The starting design is a 69-residue minibinder that lays its second helix against a bacterial DJ-1/PfpI domain-containing protein. Nothing here is measured: every structure and binding outcome comes from computation.

Target sequence: MNKKIFVMLANGFELIEAMSPVDVLRRAGLNVVTVSTMENTLEVESAQKVKVVADINISDINVGEGVMVVIPGGFPGYVNLRSDSRVVEIVKEYLNSNDKFVGAICGGPTTLGINGLIGDYKFTCHTSVKEEMASEKYEHKDVVVDRNLITSPGAGKSVEFGLALASVFVDEATITKVKKGMELI

Starting binder: MVEKIKKLPKRTKKAIKRAIKKGKLVAEVKLGITLGRLEHALKHAKDPEKLRQVYDAHKAAFDAIQAAQ

Predicted starting complex, target first:
């Protein structure tokens, strides 16, 4: 499948939460595209002050080519993402599609929570943002999967989050190969 | 599903438990997707009995995977 997985990046993104899904998904053979939401630049600075060069700018995104959008946390990264109407519209479209998926980690789920997109989806998130989700469907787990929404609580679970995202598209043999290559088993 | 598993021979139960552990992540993720869709569909079903049976079977499989953790 040549469909894209978009990992959205704004200044202040959480380095581990963004890069772990990129790493894991690419190890799984999936087509991951990092997307800068910063105006007129591919350079995005993490909350940890590491600059990355995204693959494309959001102005060049072709939303129809995607199968999954991933929203990392990080302060103020997740605030910058959830207040960007271009990001919110992509998330809304993918949530409403039968064949597309949304991944969100840490504060990233608040993109759904504060924009009226969470509905009756079960989710997890960083404990610091539970109240912003405006939903009682919170679950205290390392990964929560409900329909086309996959969520995780934060940086320490980022590799597990990446593996769960990959598991939507690849078989268990591929997951085992990725785990072995990463020395997880 | 747990009730049906309890009625199986001991070595068959052990083999099922091993298979669940070996393929847990992909199975868990796929069941989470399917369960969510079934649960949502049940809210809007006019004749839910058959759909409920399908949901219960998938829920039992999901719970068995969770319990093996």

At one end of that helix, the binder's Leu25, Val26 and Val29 rest on the target's stretch from Leu163 to Glu172. Further along, binder Ile33 touches target Phe101 and Arg147, and binder Arg37 and His40 also meet Arg147. The binder's Glu39 and Lys43 form salt bridges with the target's Lys122 and Asp120, respectively. Each trial changes the binder, starting from the best design so far and being compared with it.

## Trial 1: Thr34

What does p.Thr34Ile do in the second helix? The design ranks higher, and Ile34 is carried forward. Neither side chain makes steady contact with the target, so the interface offers no explanation. Isoleucine generally suits a helix better than threonine does, which may help the binder hold its shape.

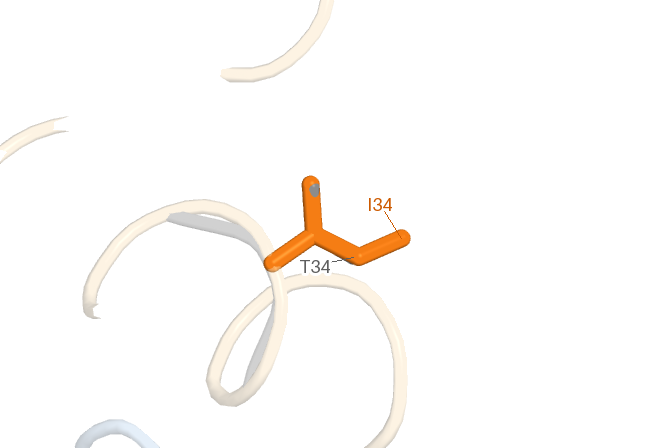
The p.Thr34Ile substitution, with no target residue close enough to draw; close-ups show old side chains in gray, new ones in orange and target residues in blue. Here and below, any dashes link polar atoms that lie close in one sampled model; the discussion ignores those that don't recur across predictions.

## Trial 2: Lys24 and Gly32

How does p.Lys24Leu + p.Gly32Ala fare? The pair is predicted to destabilize the complex and is dropped. In the loop before the second helix, Leu24 gives up lysine's faint contact with target Glu172, while Ala32, within the helix, settles against target Val145. The pose shifts, and binder Leu25 and Val26 lose backbone hydrogen bonds to Glu172 as other contacts form. Neither substitution can be blamed alone.

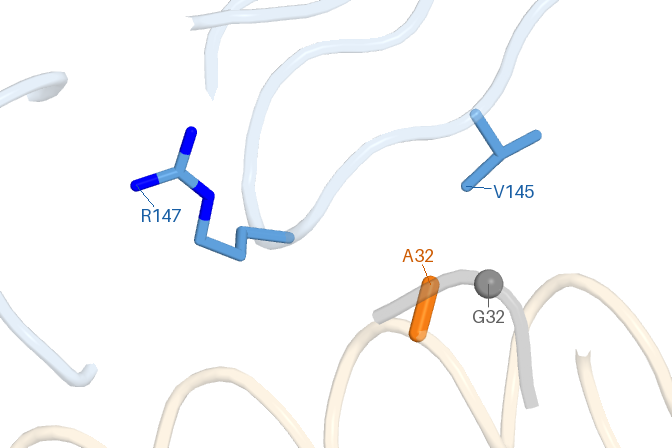
The p.Gly32Ala substitution with target Val145 and Arg147.

## Trial 3: His40

What happens with p.His40Tyr? It ranks lower, so histidine stays. Both rings lie against target Arg147 from the second helix, and the contacts do not account for the drop.

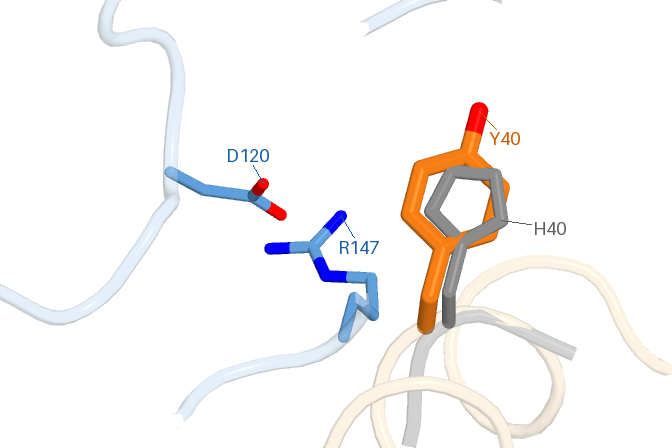
The p.His40Tyr substitution with target Asp120 and Arg147.

## Trial 4: Val29

What is the effect of p.Val29Glu? The variant is a far poorer predicted binder and is discarded. Valine nestles against target Ala164, Ser167 and Val168, whereas glutamate yields no reliable pose. This snug, mostly nonpolar patch probably has little room for a longer side chain and nothing to offset a buried charge.

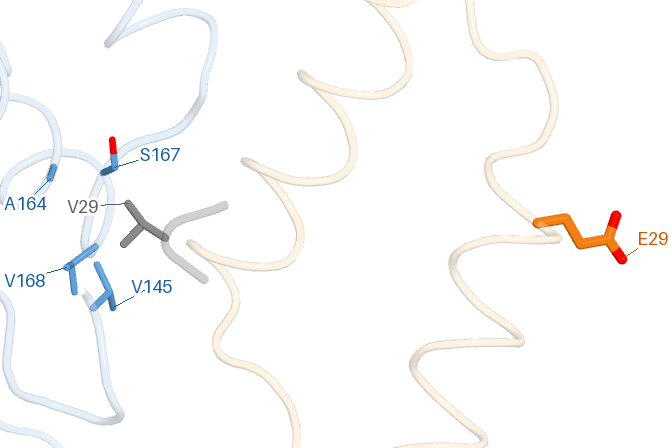
The p.Val29Glu variant laid onto the earlier pose, with target Val145, Ala164, Ser167 and Val168.

## Trial 5: Gly32

How does p.Gly32Leu compare? It outperforms in silico and is kept. Glycine only grazes target Val145, Asp146 and Arg147, but leucine rests against Val145. That hydrophobic contact, along with leucine's greater liking for helices, may outweigh the costs: binder Val29 and Ile33 lose touch with target Val168, and binder Lys43 nears the similarly charged target Lys137.

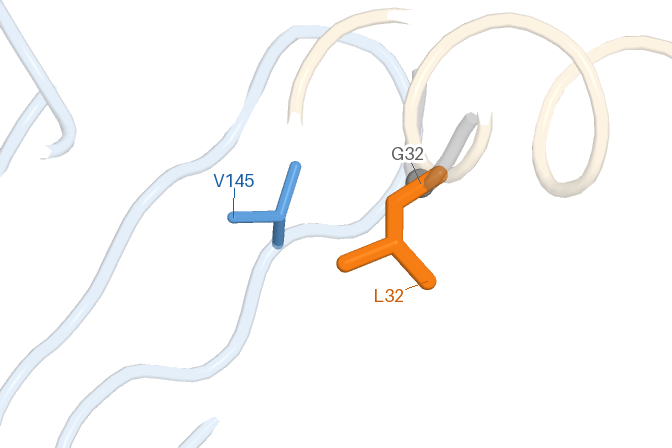
The p.Gly32Leu substitution with target Val145.

## Trial 6: Lys24 and Val26

What comes of p.Lys24Ser + p.Val26Ile? The ranking hardly moves, and neither is adopted. Ser24 hydrogen-bonds to target Glu172, and the larger Ile26 extends valine's contacts to target Ile175. However, binder positions 25 and 26 lose their backbone hydrogen bonds to Glu172, so gains and losses may cancel.

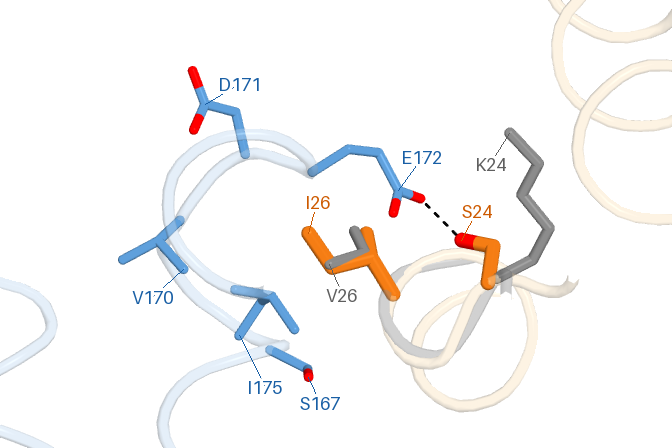
The p.Lys24Ser + p.Val26Ile pair with target Ser167, Val170, Asp171, Glu172 and Ile175.

## Trial 7: Gly23

What does p.Gly23Ala do in the loop? The design underperforms in silico, so glycine remains. Glycine brushes target Glu172; alanine also brushes Thr176 and Lys179, and binder Val26 gains contact with target Ile175. These additions do not explain the decline, but the turn may need a backbone shape that glycine adopts more easily.

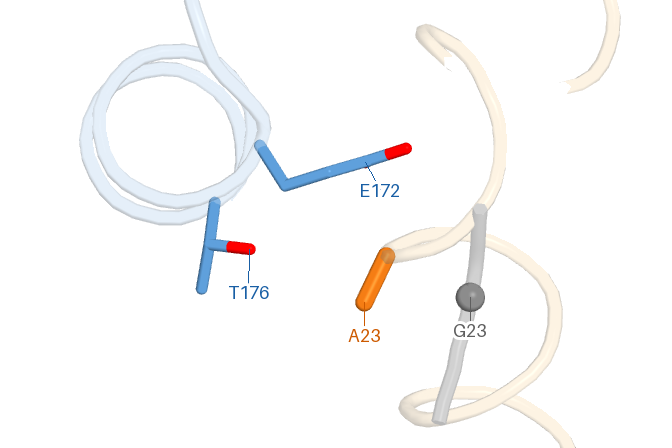
The p.Gly23Ala substitution with target Glu172 and Thr176.

## Trial 8: Ile33

Where does p.Ile33Tyr leave the design? It ranks far lower and is set aside. Isoleucine sits mid-helix against target Phe101 and Arg147, while the tyrosine variant cannot be placed with confidence. A broad ring tipped with a hydroxyl is plausibly too bulky for this spot.

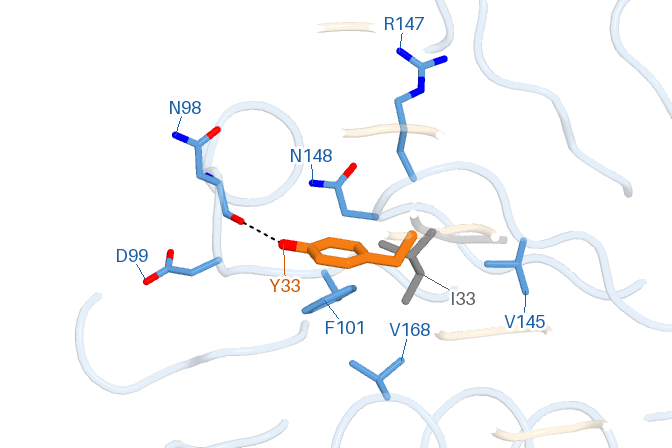
The p.Ile33Tyr substitution amid target residues including Phe101, Val145, Arg147 and Val168.

## Trial 9: Glu39

What follows from p.Glu39Pro? It is predicted to destabilize the complex severely and goes no further. Glutamate forms a salt bridge with target Lys122; with proline, no trustworthy pose emerges. Proline both removes the charge and interrupts helical hydrogen bonding, and either could contribute.

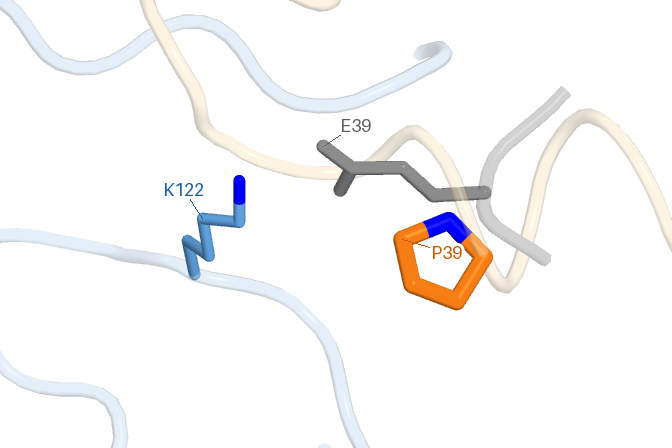
The p.Glu39Pro variant laid onto the earlier pose, with target Lys122.

## Trial 10: Lys24

How does p.Lys24Ile fare? The result is a poorer predicted binder, and lysine is retained. Isoleucine skims target Glu172, as lysine does, and also Lys179. Binder Lys22 gains contacts with target Lys179 and Ile185, but binder Ile33 slips off target Arg147. Losing that central contact may matter more than the gains at the edge.

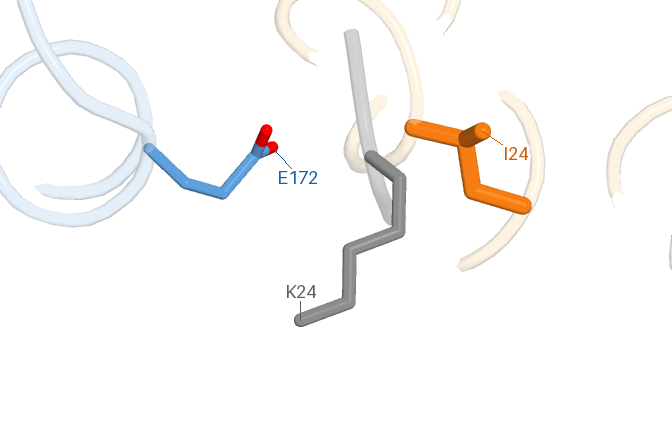
The p.Lys24Ile substitution with target Glu172.

## Trial 11: His40 and Ala45

What happens with p.His40Tyr + p.Ala45Met? The pair ranks far higher, and both are carried forward. Tyr40 gives up the hydrogen bond that histidine now makes to target Arg147, but lies against both Arg147 and Asp120. Loop position 45 has no steady target contact before or after. At the other end, binder Lys24 settles on target Glu172, and binder Leu25 and Val26 reach target Ile175, suggesting a better overall seating.

Tyrosine alone ranked lower in trial 3, but that design also lacked Leu32, so the credit cannot simply go to methionine.

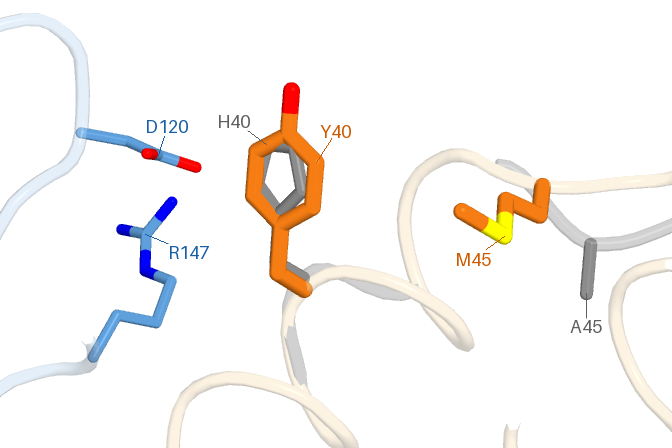
The p.His40Tyr + p.Ala45Met pair with target Asp120 and Arg147.

## Trial 12: Lys24

What is the effect of p.Lys24Leu by itself? It underperforms by a wide margin in silico and is not kept. Lysine now rests on target Glu172, which leucine only brushes, and binder Tyr40 loses target Asp120. A positive charge may suit the acidic neighbor in this design, though these small contact changes hardly explain so large a fall.

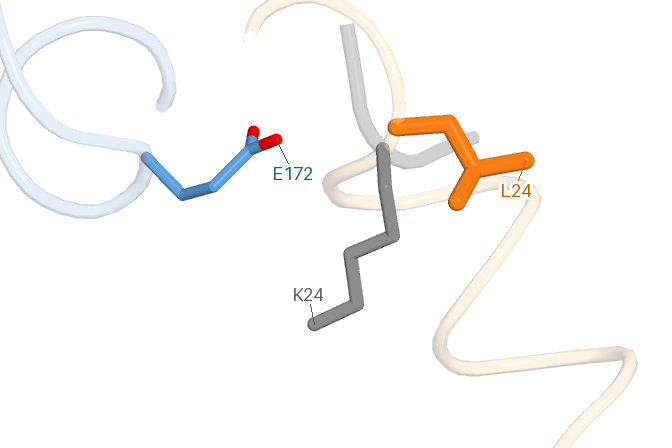
The p.Lys24Leu substitution with target Glu172.

## Trial 13: Lys24 and Val29

How does p.Lys24Phe + p.Val29Leu compare? The design ranks far lower, and both are discarded. No dependable pose remains to replace the contacts of Lys24 with target Glu172 and of Val29 with target Ala164, Ser167 and Val168. Crowding at position 29 would fit the glutamate result, but phenylalanine could also be responsible.

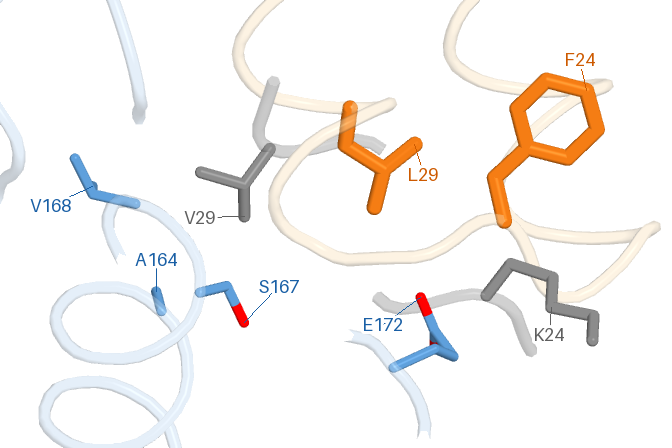
The p.Lys24Phe + p.Val29Leu variant laid onto the earlier pose, with target Ala164, Ser167, Val168 and Glu172.

## Trial 14: Lys46

What comes of p.Lys46Arg? It makes a much poorer predicted binder, so lysine stays. This loop position keeps its charge and has no steady target contact either way. Yet binder Lys24 and Ala27 lose their contacts with target Glu172, and binder Tyr40 leaves target Asp120. The effect seems indirect, and its cause is unclear.

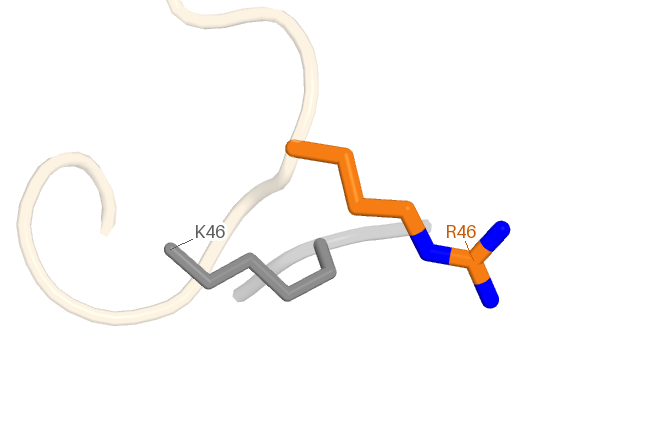
The p.Lys46Arg substitution, with no target residue close enough to draw.

## Trial 15: Pro9

What does p.Pro9Arg do in the first helix? It is predicted to stabilize the complex and joins the best design so far. Neither residue steadily touches the target, and binder Tyr40 even loses target Asp120, so contacts do not explain the gain. Replacing proline may let this helix form more regularly.

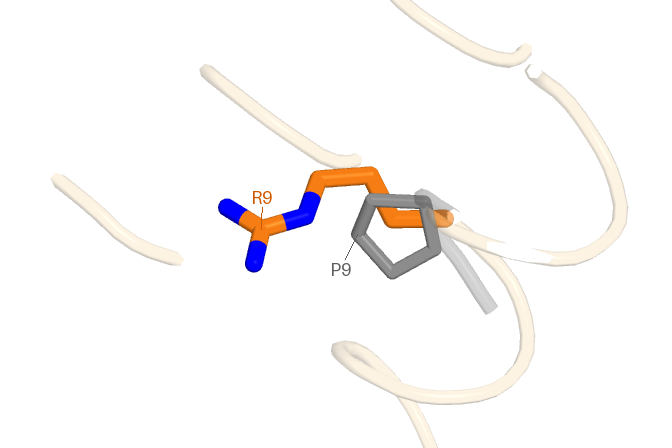
The p.Pro9Arg substitution, with no target residue in drawing range.

## Trial 16: Lys22

Where does p.Lys22Arg leave the design? It ranks about level and is not taken up. Both side chains are positive, and neither engages the target steadily from the end of the first helix.

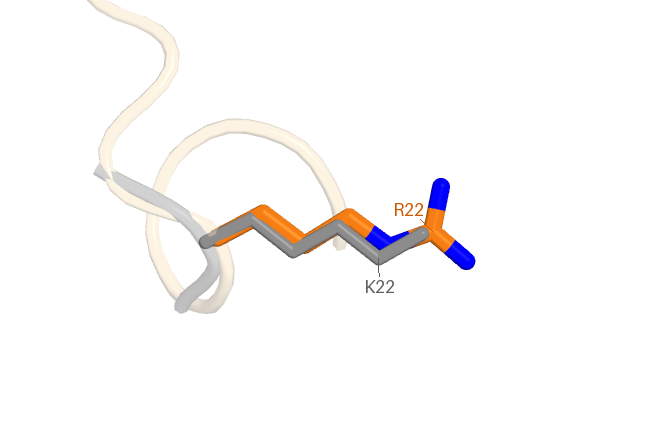
The p.Lys22Arg substitution, with no target residue near enough to show.

## Trial 17: Leu31

What follows from p.Leu31Gly? Predicted binding is essentially unchanged, and leucine remains. Neither residue has a steady target contact from this part of the second helix. Binder Val26 and Val29 lose target Val170 and Val168, respectively, at no evident cost.

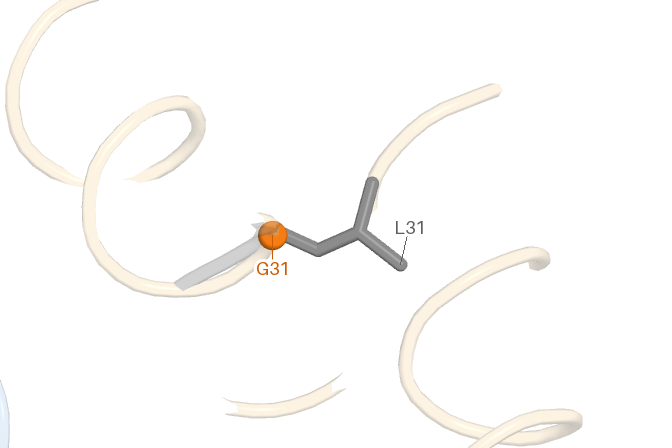
The p.Leu31Gly substitution, with no target residue close enough to draw.

## Trial 18: Lys24

How does p.Lys24Leu fare with Arg9 present? It performs about the same in silico, and lysine is kept. Leucine now rests against target Glu172 just as lysine does. Set beside trial 12, this suggests that the charge is not essential and that position 24 depends on the rest of the design.

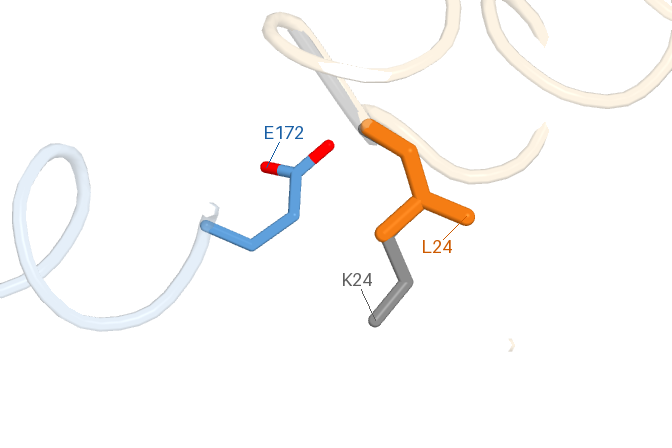
The p.Lys24Leu substitution beside target Glu172.

## The design and its target

The best design overall comes from trial 15 and carries p.Pro9Arg + p.Gly32Leu + p.Thr34Ile + p.His40Tyr + p.Ala45Met. It ranks far above the start, with a confidently predicted interface.

Final binder: MVEKIKKLRKRTKKAIKRAIKKGKLVAEVKLLIILGRLEYALKHMKDPEKLRQVYDAHKAAFDAIQAAQ

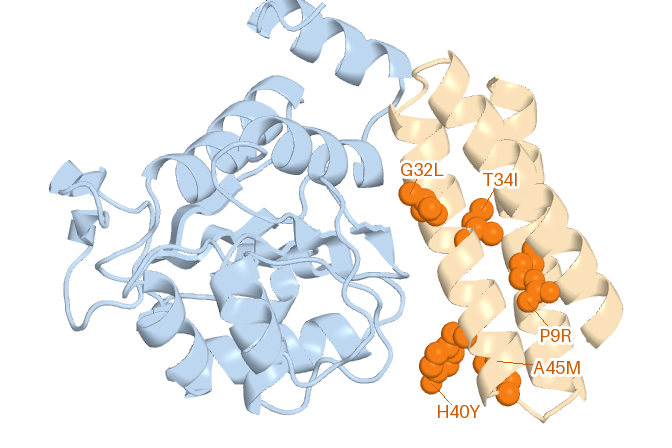
The whole final complex, with the target in pale blue, the binder in pale orange and side chains that differ from the start as orange spheres.

The predictions favor a helix with closely fitted aliphatic side chains. Binder Leu25 and Val26 cover target Leu163, Ser167 and Ile175 between them, and make backbone hydrogen bonds to Glu172. Binder position 29 suits a small valine against target Ala164, Ser167 and Val168, position 32 a leucine against Val145, and position 33 an isoleucine against Phe101 and Val168.

The modelled interface then turns polar. Binder Arg37 and Tyr40 lie on target Arg147, with Arg37 also hydrogen-bonding to the backbone of target Asn98, though tyrosine is favored only in combination. An acidic binder residue at 39 complements target Lys122, while binder Lys43 and His44 meet target Asp120.

Away from the interface, the predictions favor the binder's Arg9 and Ile34, Met45 alongside Tyr40, and keeping Gly23 and Lys46. They weigh against glutamate at 29, a bulky ring at 33 and proline at 39, and give no reason to trade Lys24 for a hydrophobic residue.